Substitutions in an antibody Fv designed against ribosomal protein uL23

The target is the archaeal large ribosomal subunit protein uL23: MKRTIILEKVKATEKVVRQIETENVLVFVVDRSISKPEIKKEVENVFDVEVQKVRTHTSKNKKIAYVKLKPEFVAADVATKLGVI

The starting Fv, numbered sequentially along each chain, is: VH: EVQLVQSGAEVKKPGASVKVSCKASGYTYTSWGAHWVRQAPGQGLEWIGGIIIKDGSTKYRRKFQGRVTMTADTSTSTVYMELSSLRSEDTAVYYCTRGDPGSPGSGFYYWGQGTLVTVSS VL: DVQVTQSPSSLSASVGDRVTITCRSSQSLLTIFGFNMLSWYLHKPGKAPQLLIYGASNRASGVPDRFSGSGSGTDFTLTISSLQPEDFATYYCLQHYSYPYTFGQGTKVEIK

None of these antibodies has been made or tested, so every structure and binding effect here is a prediction.

What happens with heavy-chain I53P and P101L plus light-chain I32F? The mutant ranks far lower than the start, which remains the current lead. Originally, heavy-chain Ile53 and Pro101 both rest on target Phe73, while light-chain Ile32 packs against target Glu42. The model cannot place the mutant reliably, so the contacts cannot tell us which substitution is responsible.

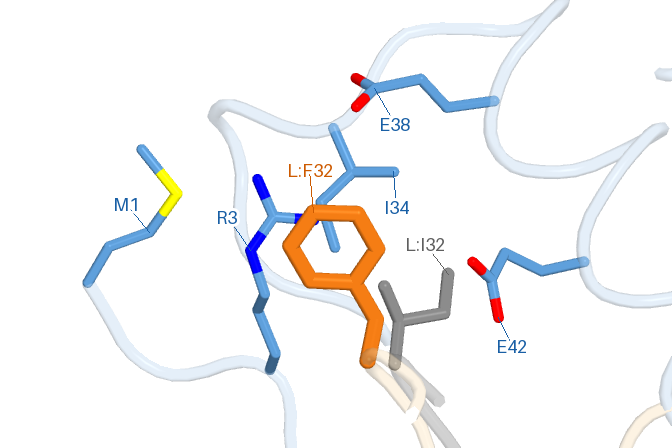
Light-chain I32F is overlaid on the earlier pose, with the old side chain gray, the new one orange and target residues, including Ile34 and Glu42, blue. Each close-up shows one of several predicted models, with close polar atoms joined by dashes; a bond that most other predictions lack is treated as absent in the text.

How about heavy-chain G102I and G105W with light-chain F33V? Computed binding goes down sharply, and no dependable pose emerges. In the current lead, these CDR-H3 glycines hydrogen-bond to the backbone of target Phe47 and Val46, and light-chain Phe33 covers target Val43 and Val46. Bulky side chains may keep CDR-H3 from approaching so closely, though the smaller valine could also cost packing.

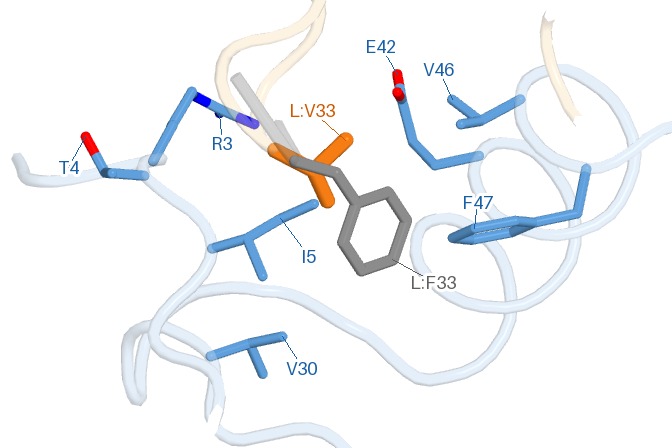
Light-chain F33V is overlaid on the earlier pose near target Glu42, Val46 and Phe47.

What do light-chain F33L and F35V do in CDR-L1? The mutant scores above the start and becomes the current lead. Leu33 keeps the old ring's contacts with target Glu42, Val43 and Val46 but gives up Phe28, and Val35 still sits on target Val46. Although neighboring light-chain residues lose some contact, smaller aliphatic side chains seem to fit this helix more comfortably.

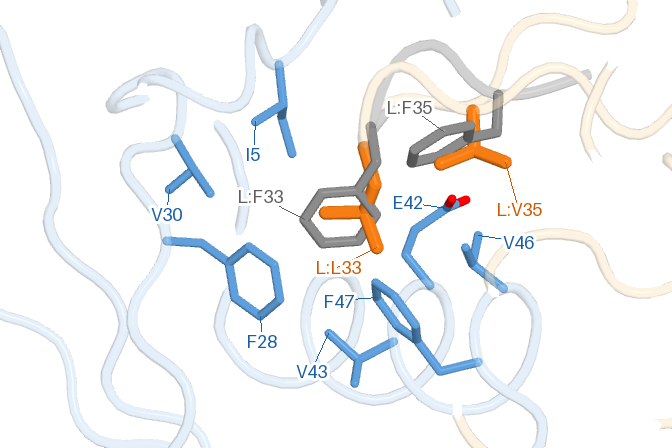
Light-chain F33L and F35V appear with target Phe28, Glu42, Val43 and Val46.

What comes of heavy-chain Y29F and G33R with light-chain Y101P? This mutant ranks higher, and all three substitutions carry forward. In CDR-H1, Gly33 only grazes target Asp48, whereas Arg33 forms a salt bridge with it, and neighboring Trp32 gains a hydrogen bond to Asp48 and packing against target Phe73. Heavy-chain Phe29 just brushes target Glu72, where tyrosine has no lasting contact, and light-chain position 101 has none either way. A positive charge beside an acid is a plausible explanation, but its effect is not isolated.

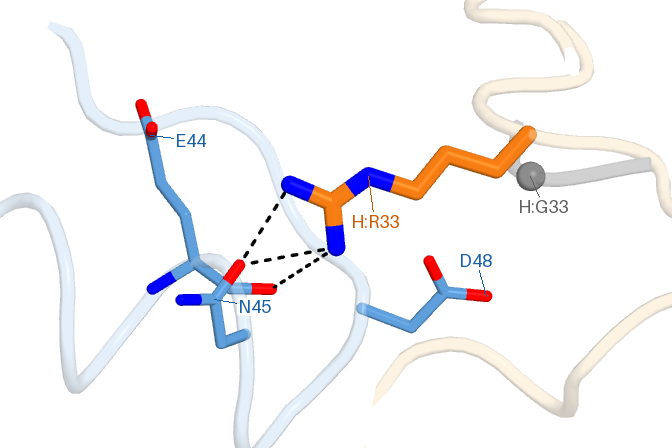
Heavy-chain G33R is shown with target Glu44, Asn45 and Asp48.

Where do heavy-chain W32R and P104L land? They score below the current lead. Arg32 trades tryptophan's hydrogen bond to target Asp48 and its packing on Phe73 for a salt bridge with Glu44. In CDR-H3, Leu104 retains proline's contacts with target Phe47 and Leu82 and adds Val46. The contacts do not clearly explain the drop, though losing proline may loosen the loop.

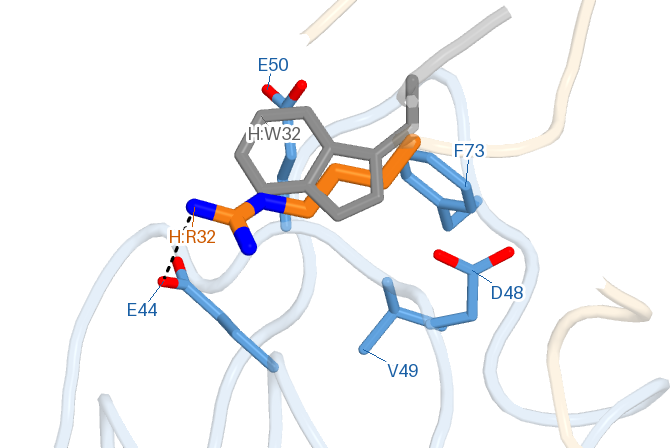
Heavy-chain W32R is drawn with target Glu44, Asp48, Glu50 and Phe73.

How do heavy-chain R33N and D100W fare? By the model, the mutant is far less likely to bind. The current lead pairs Arg33 with target Asp48 and Asp100 with target Lys81, and neutral replacements can form neither salt bridge. Lost charge pairing or tryptophan's bulk may be the cause, but there is no trustworthy pose to check.

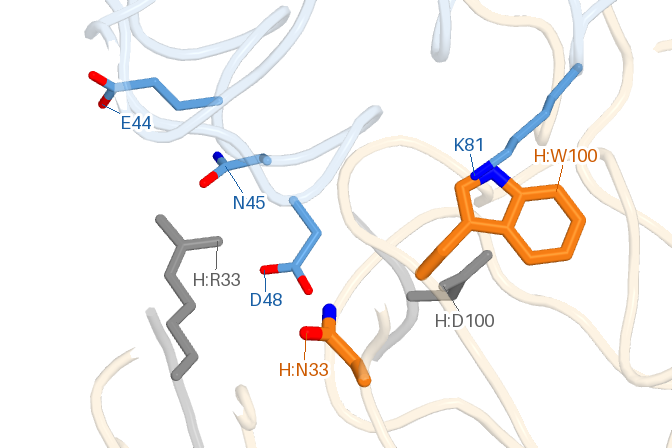
Heavy-chain D100W and R33N appear with target Asp48 and Lys81.

And heavy-chain T30R with R33K? Computed binding is essentially unchanged, so the current lead stays. Arg30 loses threonine's faint contact with target Glu72, and Lys33 only skims target Asp48 despite keeping the positive charge. The salt bridge from Arg33 therefore looks dispensable.

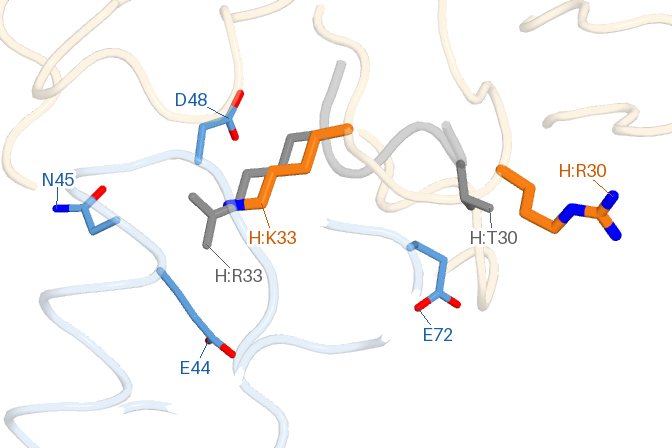
Heavy-chain R33K and T30R are shown with target Asp48 and Glu72.

What follows from heavy-chain F29N and light-chain V35I? The mutant ranks about level with the current lead and is not kept. Asn29 turns a glancing contact with target Glu72 into packing and a hydrogen bond to its backbone. Ile35, a carbon larger than valine, reaches target Leu7 as well as Val46. Extra contacts do not necessarily raise predicted binding.

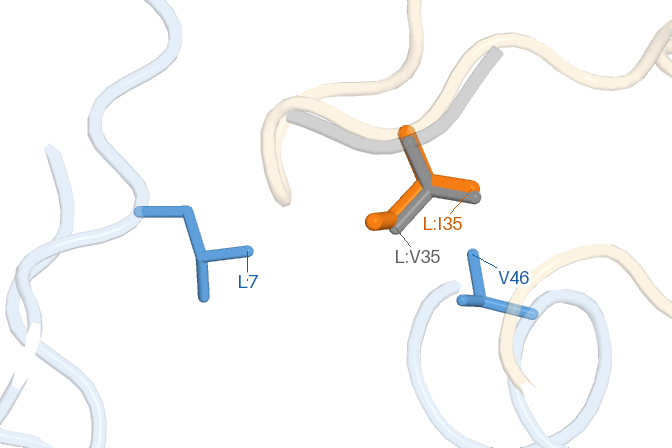
Light-chain V35I is drawn with target Leu7 and Val46.

What about heavy-chain R33I and S103A with light-chain L33H? This combination scores far below the current lead, and its placement is uncertain. Before the change, light-chain Leu33 nestles among target Ile5, Val43, Val46 and Phe47, a greasy patch that probably suits polar histidine poorly. The mutant also removes heavy-chain Arg33's charge and the hydroxyl of lightly engaged Ser103, so the blame may be shared.

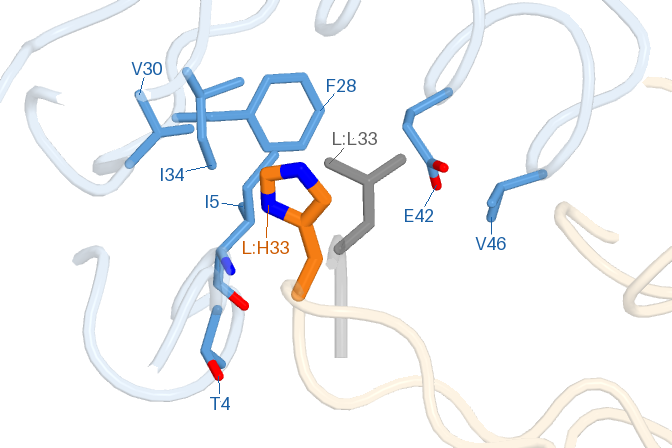
Light-chain L33H is overlaid on the earlier pose near target Ile5, Phe28, Glu42 and Val46.

How does the model treat heavy-chain R33E and G102Y? It ranks them far lower and finds no convincing pose. Glu33 would put a negative charge where arginine pairs with target Asp48, and Tyr102 would add a ring where glycine bonds to the backbone of target Phe47. Repulsion and crowding are both plausible, and this is another steep fall involving Gly102.

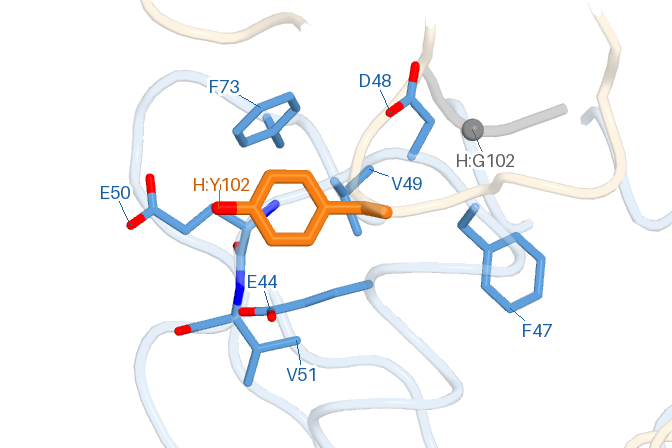
Heavy-chain G102Y is overlaid on the earlier pose near target Phe47, Asp48 and Phe73.

What if heavy-chain W32R comes with K54S? Computed binding goes up, making this the current lead. Arg32 again gives up target Phe73 and bridges to Glu44, and now it also bonds backbone to backbone with Asp48. Heavy-chain Arg33 swaps its salt bridge for a backbone hydrogen bond to that same aspartate. In CDR-H2, Lys54 pairs with target Glu50 but lies near target Lys70, while Ser54 hydrogen-bonds to Glu50 without the like-charge clash. That relief, or keeping heavy-chain Pro104, may explain the difference from the earlier W32R mutant.

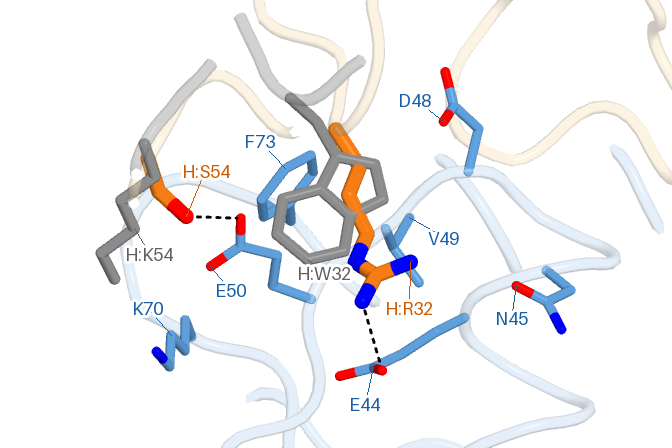
Heavy-chain W32R and K54S appear with target Glu44, Asp48, Glu50 and Lys70.

Where does heavy-chain R33I with light-chain T31S rank? It comes out about even, and the current lead stands. Arg33 hydrogen-bonds to target Asn45 and Asp48, whereas Ile33 hardly reaches Asp48, and heavy-chain Arg32 loses its backbone pairing. Light-chain Ser31 meets target Val46 more lightly than threonine does. New contacts from light-chain Met37 to target Asn45 and from light-chain Tyr97 to target Glu42 may compensate. This tolerance hints that the earlier R33I mutant suffers mainly from its other substitutions.

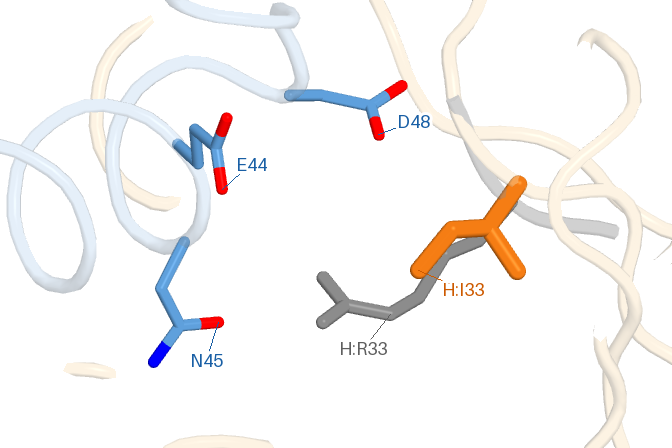
Heavy-chain R33I is shown with target Glu44, Asn45 and Asp48.

What is the effect of heavy-chain S103T and light-chain T31M? The mutant is about as likely to bind, by the model, and neither substitution is kept. Thr103, like serine, only grazes the target. The longer Met31 keeps threonine's contact with target Val46 and extends to Glu42, suggesting spare room here but little reward for filling it.

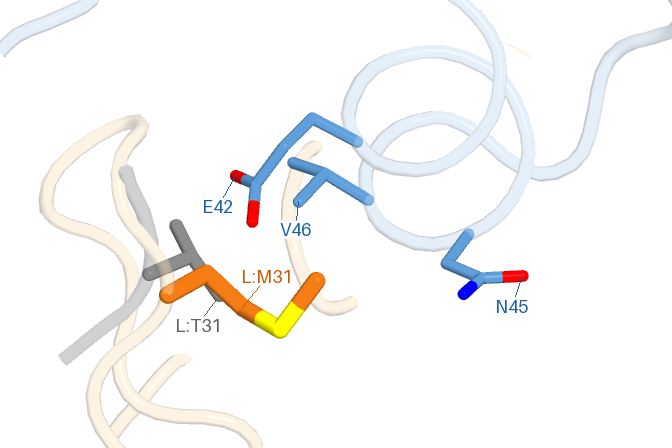
Light-chain T31M is drawn with target Glu42, Asn45 and Val46.

How do heavy-chain S54D, S103R and S106D compare? They score below the current lead. Asp54 replaces a hydrogen bond to target Glu50 with a like charge beside it. Arg103 leans more fully on target Lys81, and Asp106, like serine, scarcely meets target Val46. Heavy-chain Arg33 regains its salt bridge, but Arg32 loses both target Glu44 and its backbone pairing with Asp48. Repulsion and this CDR-H1 rearrangement probably outweigh the gains.

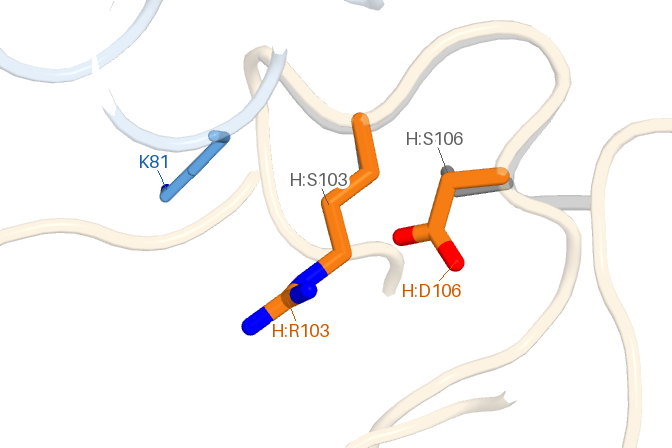
Heavy-chain S103R and S106D appear with target Lys81.

What happens with heavy-chain S31N and light-chain L33F? Computed binding goes down. Heavy-chain position 31 is marginal with either side chain. Light-chain Phe33 keeps leucine's contacts and recovers target Phe28, but light-chain Ile32 loses target Ile5 and heavy-chain Arg32 loses its backbone pairing with target Asp48. The ring may nudge the interface out of register, which fits the earlier gain with F33L, although neither comparison isolates it.

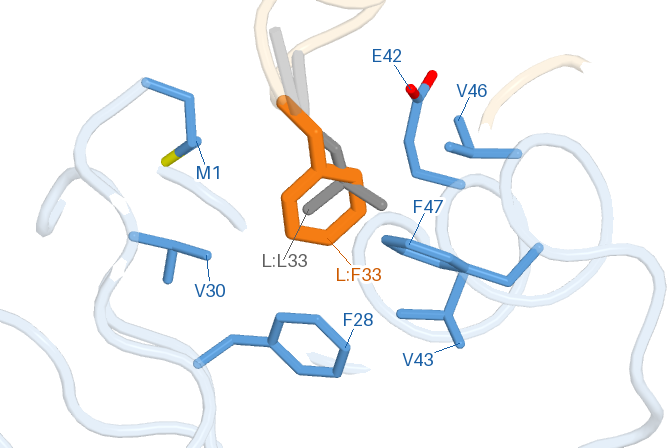
Light-chain L33F is shown with target Phe28, Glu42, Val43, Val46 and Phe47.

The best design overall ranks far higher than the start. It carries heavy-chain Y29F, W32R, G33R and K54S with light-chain F33L, F35V and Y101P, and its interface is predicted with moderate confidence.

Its sequence is: VH: EVQLVQSGAEVKKPGASVKVSCKASGYTFTSRRAHWVRQAPGQGLEWIGGIIISDGSTKYRRKFQGRVTMTADTSTSTVYMELSSLRSEDTAVYYCTRGDPGSPGSGFYYWGQGTLVTVSS VL: DVQVTQSPSSLSASVGDRVTITCRSSQSLLTILGVNMLSWYLHKPGKAPQLLIYGASNRASGVPDRFSGSGSGTDFTLTISSLQPEDFATYYCLQHYSYPPTFGQGTKVEIK

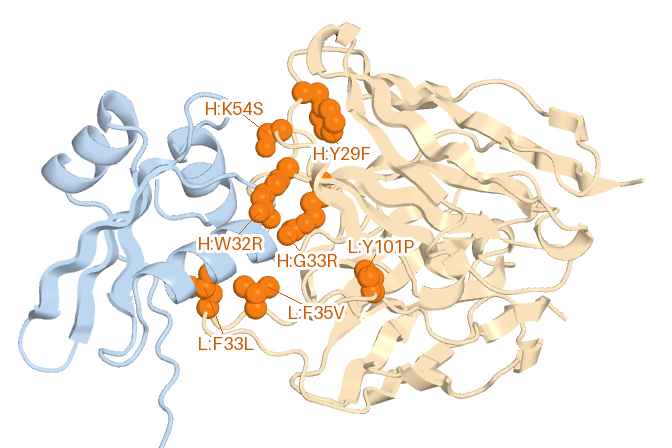
The final complex shows the target in pale blue and the binder in pale orange, with side chains that differ from the start as orange spheres.

The predictions favor a binder that hugs the target's backbone from Val46 to Asp48. Heavy-chain Gly102 and Gly105 make that close approach, while Pro101 and Pro104 cover target Phe73, Phe47 and Leu82, and heavy-chain Asp100 pairs with target Lys81. Facing the target's acidic Glu44, Asp48 and Glu50, the favored heavy-chain combination is arginine at 32 and a small, neutral hydrogen-bonding residue at 54, with more freedom at 33. Against the hydrophobic patch around target Val46, light-chain positions 33 and 35 do best with medium-sized aliphatic side chains.

Because the substitutions come in groups, the cautions are inferences. The predictions argue against bulk at the CDR-H3 glycines, replacing that loop's prolines or Asp100, acids at heavy-chain 33 or 54, and an aromatic or polar side chain at light-chain 33.